Mutating a nanobody against a Selenomonas DUF1659 protein

The target is a DUF1659 domain-containing protein from Selenomonas, and the sequence used here may be one domain of it. The site spans a helix, several strands and their neighbouring loops.

Target sequence: MPTIRSKQTTTLKITRVKGTSSTGKDTHDYVNLSVNPELEDGDVLSIGTKLSNLQQYPVDGISRIDASSLAEEH

Starting nanobody: EVQLVESGGGLVQPGGSLRLSCAASGFTFYNNRAGWFRQAPGQEREFVAAIAMYTDGTDYSDSAEGRFTISRDNAKNTVYLQMNSLKPEDTGVYFCARKGIGGAGDAFDVWGQGTQVTVSS

This is the structural model for those sequences.
């Protein structure tokens, strides 16, 4: 039985630094945005970079997360 | 090879200024959060300042706020620490560091050899 993949979603995740301790330990939050799964990584990064410039917290990550469902085909 | 090389340390009188430089190879400061740390004799290394990837977002320790400025020159792949109004308490070895990215990326993972700053009263 072949395995199939379906329900593709793509999330742009921006990791922000919310605080930095005296020893350099960062605390984080995240901005998550659903984006078109057909976007190339370069376009996803460009969007993330532009959004990073529209807010005040330091950014230390821009990530793409792709998710899908797996099943057996009948 | 990933490397960081600090320069610009020296001996300065209280109230003076120094500018530290950190040149990187094998990666870019545009793509990595970078920071400055310092270590005084007999003390643990402590955070001084950091700068964001992609943007000019910065953060500072309480002792550095208002006196020190971190900046980045992407064309030279270099990070700077401008230190003004220096005090004897600022004496120590200053290290440049890069923060890692990804699952192990909560920590600064690449360090320079350090540059000595001495503020003599």

Residues are numbered sequentially along each chain, not by an antibody scheme. At the start, the binder's CDR2 loop lies against the target's helix, from Leu45 to Asn53, and the stretch from Pro58 to Ile62. Binder Arg33 and Lys99 face the target's acidic Asp26 and Asp60, while framework residues meet the target around Thr20 to Gly24.

All structures and binding effects described here are computed, not measured. Each step mutates the best design so far, called the template.

1. There is reason to expect that alanine in place of Met53 and isoleucine in place of Gly57, both in CDR2, make binding much stronger. Glycine only grazes target Pro58, whereas isoleucine rests against target Gln56, Tyr57 and Pro58. Alanine gives up methionine's packing but keeps the backbone hydrogen bond to target Val59. Added nonpolar contact and reduced crowding may both help. The pair enters the template.

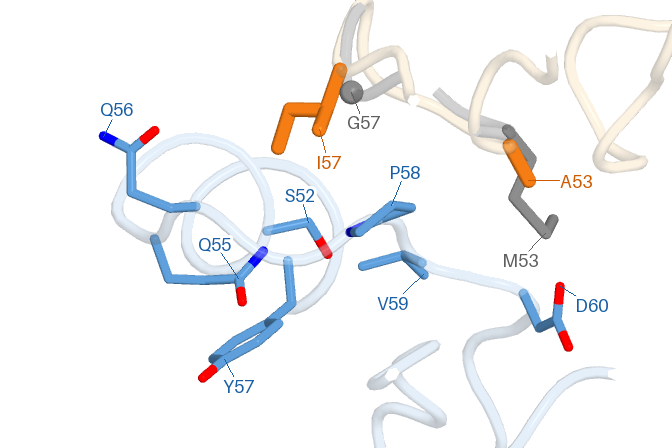
Isoleucine in place of Gly57 and alanine in place of Met53 near target Gln56 to Asp60, with old side chains gray, new ones orange and target residues blue. In every panel, a dashed line is a polar contact in that particular model; the text goes by what most predictions agree on, which may be fewer bonds.

2. Grafting serine in place of Thr55 onto the template improves its predicted grip. Threonine presses on Ser52 and Asn53 of the target helix, which serine, a methyl group smaller, hardly reaches. Binder Tyr54 gains a backbone hydrogen bond to target Asn53, and binder Arg33 and Ala53 settle against target Asp60, so the smaller residue may let CDR2 seat better. Ser55 is carried forward.

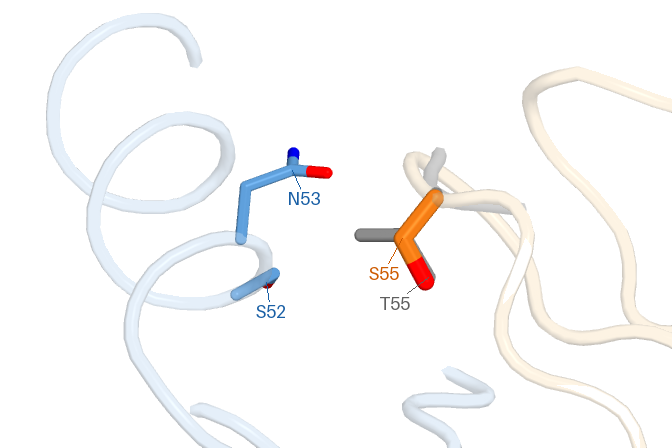
Serine in place of Thr55, beside target Ser52 and Asn53.

3. Phenylalanine in place of Asp106, in CDR3, is thought to leave the nanobody less able to bind. The aspartate hydrogen-bonds to target His28 and pairs its backbone with target Asp26, but the ring finds no lasting partner. Polar contacts seem to be surrendered for little return, and the template stands.

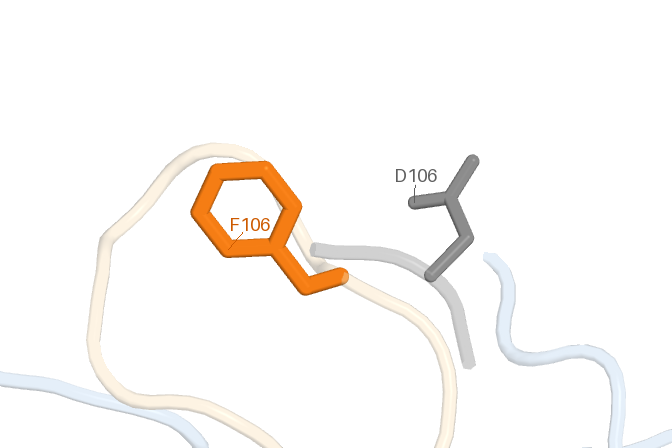
Phenylalanine in place of Asp106, with the old binder laid onto the new pose.

4. With aspartate in place of Ala53, predicted binding falls far short of the template's. Alanine lies against target Asp60 while bonding to the backbone of target Val59. The variant cannot be placed reliably, so its contacts are unknown, though repulsion between neighbouring carboxylates is a plausible cause. Alanine stays.

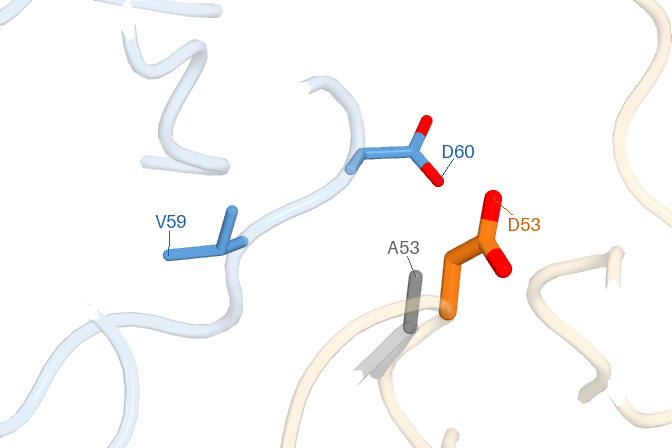
Aspartate in place of Ala53, with target Val59 and Asp60.

5. Phenylalanine in place of Tyr30, in CDR1, and tryptophan in place of Phe108, in CDR3, are expected to make binding stronger. Both turn a glancing contact into a definite one: Phe30 leans on target Thr49, and Trp108, whose ring carries an NH donor, hydrogen-bonds to the backbone of target Gly24. Together they apparently outweigh losses such as the bond from binder Lys99 to target His28. Both join the template.

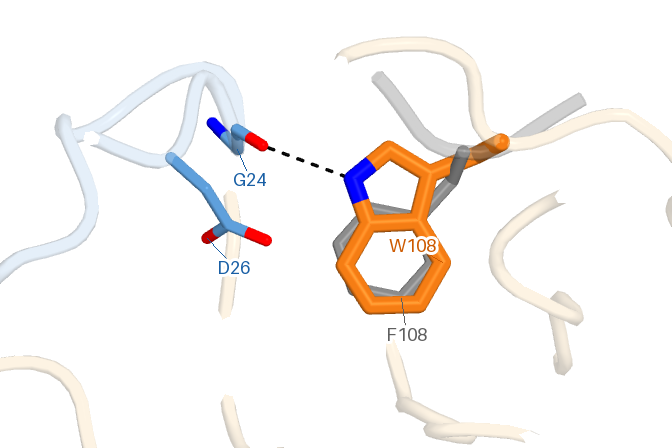
Tryptophan in place of Phe108, near target Gly24 and Asp26.

6. Putting methionine in place of Ala53 and alanine in place of Gly105 greatly loosens the modelled grip. Methionine touches more of the target, from Val59 to Gly61, yet binder Phe30 loses target Thr49 and binder Tyr54 loses target Gly61. In CDR3, Ala105 lacks even glycine's faint contacts. Methionine may displace its neighbours, or alanine may restrict the loop. Neither is kept.

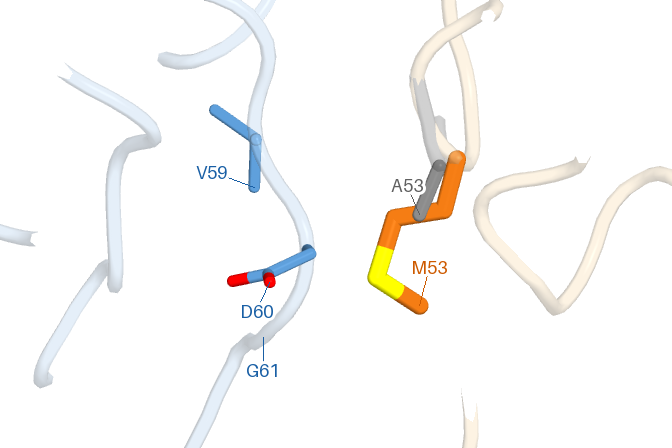
Methionine in place of Ala53, alongside target Val59, Asp60 and Gly61.

7. Serine in place of Phe30, with phenylalanine in place of Asp106, is thought to leave the binder far less able to bind. Serine forfeits the ring's contact with target Thr49. This time Phe106 does reach the target, at Thr15, Asp60 and Gly61, where the aspartate only brushes His28. Covering a charged group with a nonpolar ring may be poor compensation, and both mutations are dropped.

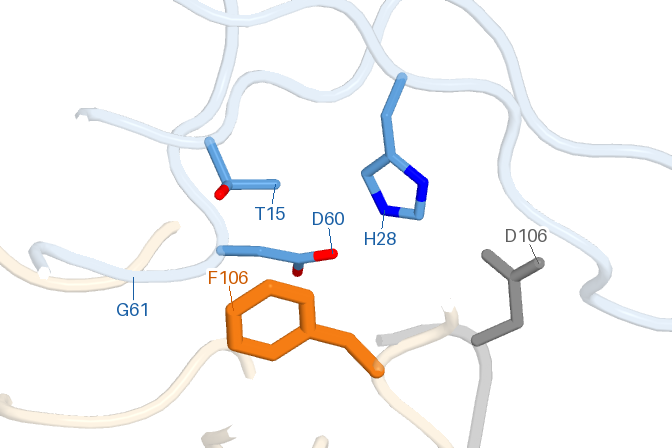
Phenylalanine in place of Asp106 near target Thr15, His28, Asp60 and Gly61, with the old binder laid onto the new pose.

8. The variant with threonine in place of Tyr54 and methionine in place of Ile57 is predicted to underperform the template by a wide margin. Tyrosine spans target Leu45, Thr49, Gly61 and Ile62, bridging helix and strand, while threonine reaches only Thr49. Methionine keeps isoleucine's partners, so the missing ring is the likelier cause. The template is unchanged.

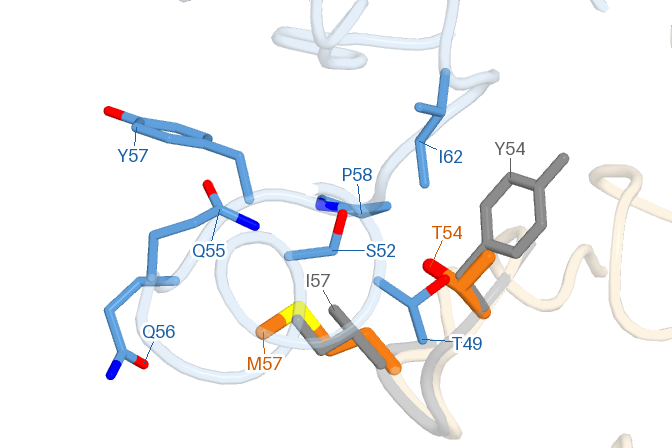
Threonine in place of Tyr54 and methionine in place of Ile57, with target Thr49, Gln56, Tyr57, Pro58 and Ile62.

9. There is reason to expect that isoleucine in place of Phe30 and glycine in place of Ala53 make binding weaker. Target Thr49 loses contact with binder positions 30 and 54. Glycine no longer holds the backbone bond to target Val59 or rests on target Asp60, perhaps because it makes the loop too flexible. Neither mutation is adopted.

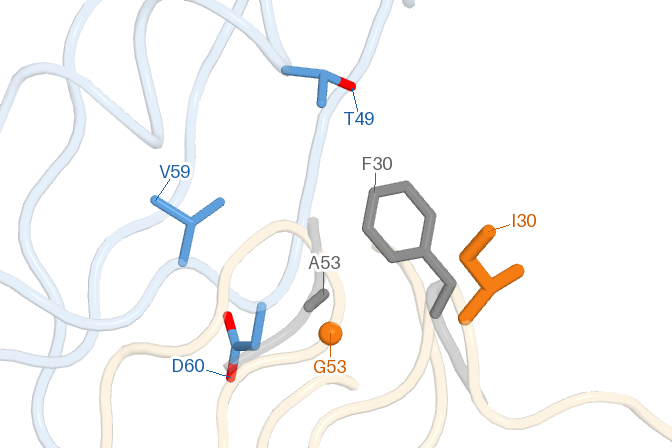
Glycine in place of Ala53 and isoleucine in place of Phe30, with target Thr49, Val59 and Asp60.

10. Grafting serine in place of Tyr54 and threonine in place of Ile57 onto the template sharply loosens its predicted grip. Serine merely skims the surface that tyrosine covers, and threonine retains target Pro58 but not Gln56 or Tyr57. These small polar side chains probably bury too little of the target, and the template stands.

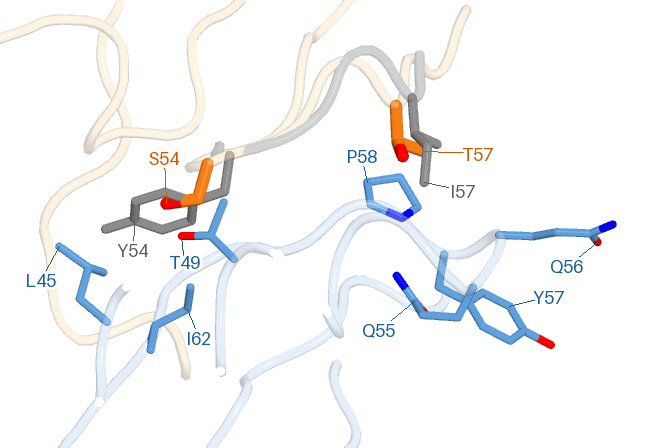
Serine in place of Tyr54 and threonine in place of Ile57, with target Leu45, Thr49, Tyr57, Pro58 and Ile62.

11. Leucine in place of Arg33, in CDR1, is thought to leave the nanobody much less able to bind. Arginine forms a salt bridge with target Asp26, hydrogen-bonds to target Thr20 and lies along target Val17 and Asp60. Leucine keeps only the Asp60 contact, and binder Asp59 also loses its bond to Thr20. This single mutation suggests that reach and a charged tip matter here. Arginine stays.

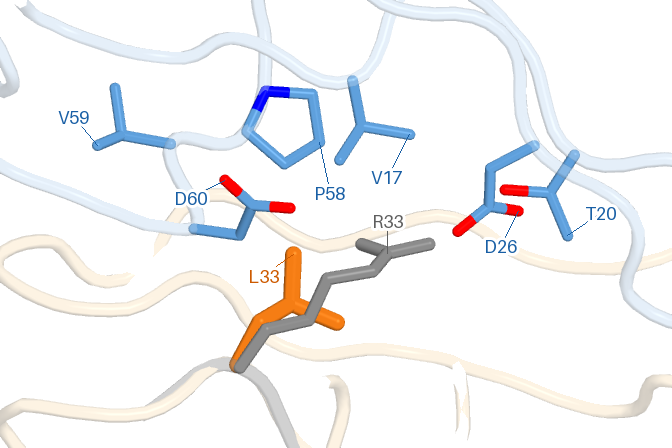
Leucine in place of Arg33, among target Val17, Thr20, Asp26 and Asp60.

12. With proline in place of Phe30 and leucine in place of Ile57, computed binding falls well below the template's, a large loss. Leucine meets the same target residues as isoleucine, but proline abandons target Thr49, and binder Arg33 and Ala53 lift off target Asp60. Proline's constrained backbone may distort CDR1. Both are discarded.

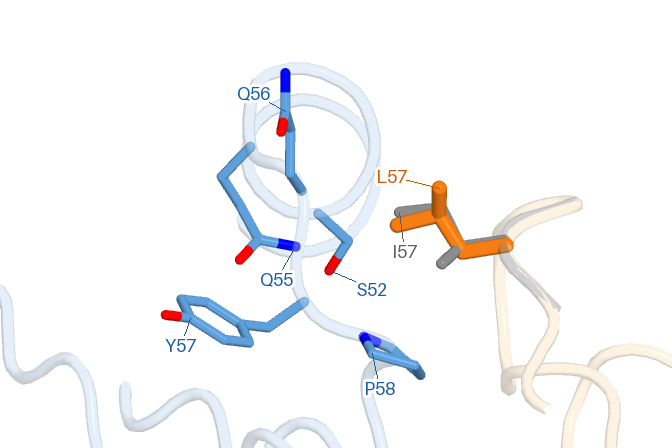
Leucine in place of Ile57, beside target Gln56, Tyr57 and Pro58.

13. Tryptophan in place of Ala52, in CDR2, is expected to make binding much weaker. Alanine touches target Pro58, and tryptophan extends further to target Val17 and Thr20. The nanobody shifts, and its Arg33 loses those very partners. The bulky ring seems to compete for space that arginine already uses, so alanine remains.

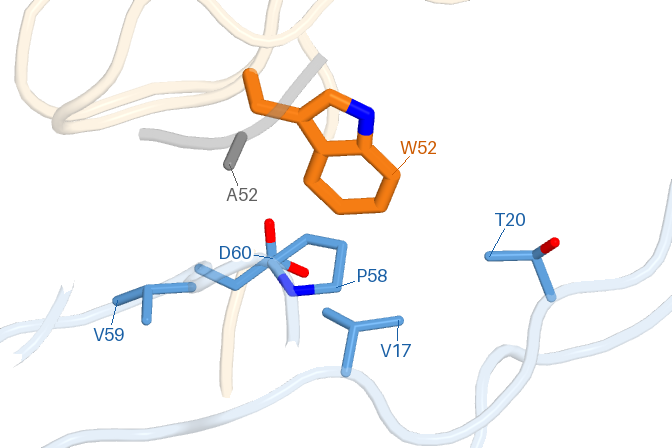
Tryptophan in place of Ala52, with target Val17, Thr20 and Pro58.

14. Putting phenylalanine in place of Tyr54 and leucine in place of Ile57 leaves the modelled grip essentially unchanged. Both preserve the existing contacts, including the backbone bond to target Asn53. The tyrosine hydroxyl thus looks dispensable, and tolerance of leucine points to proline as the main problem in step 12. With no clear gain, the template is retained.

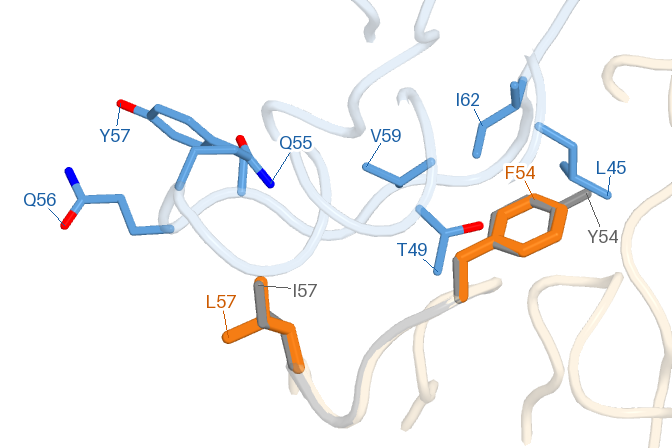
Phenylalanine in place of Tyr54 and leucine in place of Ile57, with target Leu45, Thr49, Gln56, Tyr57 and Ile62.

15. Arginine in place of both Lys99 and Asp106, in CDR3, is thought to leave the binder less able to bind. Arg99 keeps lysine's salt bridges to target Asp26 and Asp60. Arg106 trades a faint touch on target His28 for contact with target Thr15 and a salt bridge to Asp60. However, binder Arg33 and Ala53 lose their packing there, suggesting that the acidic patch becomes crowded. Neither mutation is kept.

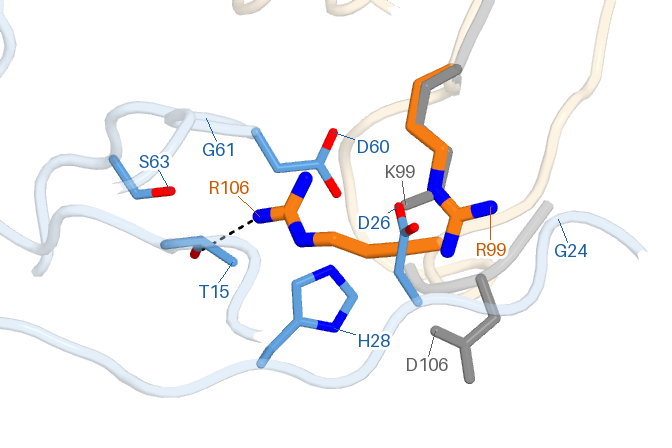
Arginine in place of Lys99 and Asp106, near target Thr15, Asp26, His28 and Asp60.

16. The variant with arginine in place of Tyr54 underperforms the template in predicted binding. Its long chain still reaches target Leu45 and Ile62, and it hydrogen-bonds to target Thr49. Contact with target Gly61 disappears, however, as does that between binder Phe30 and Thr49. A flexible, charged chain appears to be only a partial substitute for the ring, and tyrosine stays.

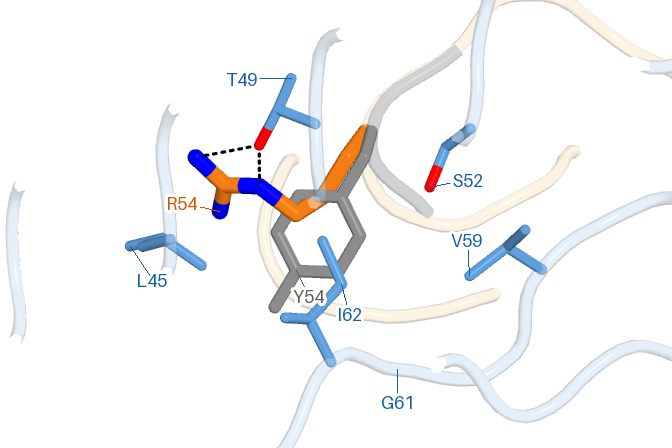
Arginine in place of Tyr54, among target Leu45, Thr49, Gly61 and Ile62.

The best design overall is the template from step 5, which carries Phe30, Ala53, Ser55, Ile57 and Trp108 and is predicted to bind far better than the starting nanobody.

Final sequence: EVQLVESGGGLVQPGGSLRLSCAASGFTFFNNRAGWFRQAPGQEREFVAAIAAYSDITDYSDSAEGRFTISRDNAKNTVYLQMNSLKPEDTGVYFCARKGIGGAGDAWDVWGQGTQVTVSS

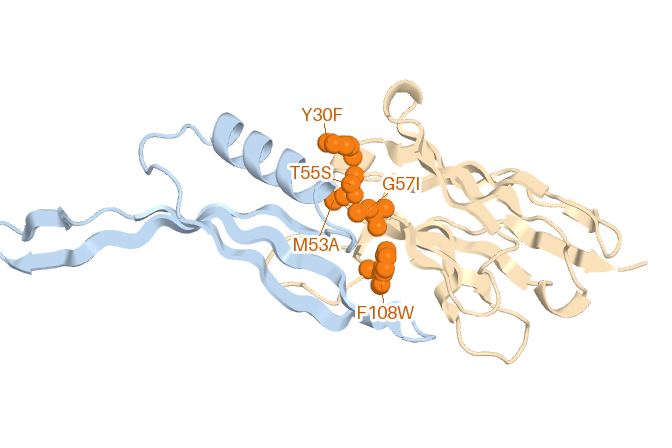
The whole final complex, with the target pale blue, the binder pale orange and side chains that differ from the start as orange spheres.

For this target, the predictions favor a CDR2 that combines large packing residues with small neighbours. Binder position 54 suits an aromatic ring, tyrosine or phenylalanine, between the target's helix and strand. Position 57 suits isoleucine or leucine against target Gln56 to Pro58. Around them, alanine at 52 and 53 and serine at 55 appear to let the loop sit close and bond to the backbone of target Val59.

The predictions also favor keeping binder Arg33 and Lys99 opposite target Asp26 and Asp60. Binder Phe30 on target Thr49 and binder Trp108 at target Gly24 help as a pair, though their separate shares are unknown. The binder's Phe37, Phe47 and Asp59 complete the interface around target Thr20 to Gly24, but no step tests them.

The clearest things to avoid in the binder are bulk at 52, an acid at 53, leucine at 33 and phenylalanine at 106. Paired mutations also argue against small residues at 54, methionine or glycine at 53, loss of the ring at 30 and extra arginines in CDR3. In these models, a new contact seldom pays when it displaces those its neighbours already make.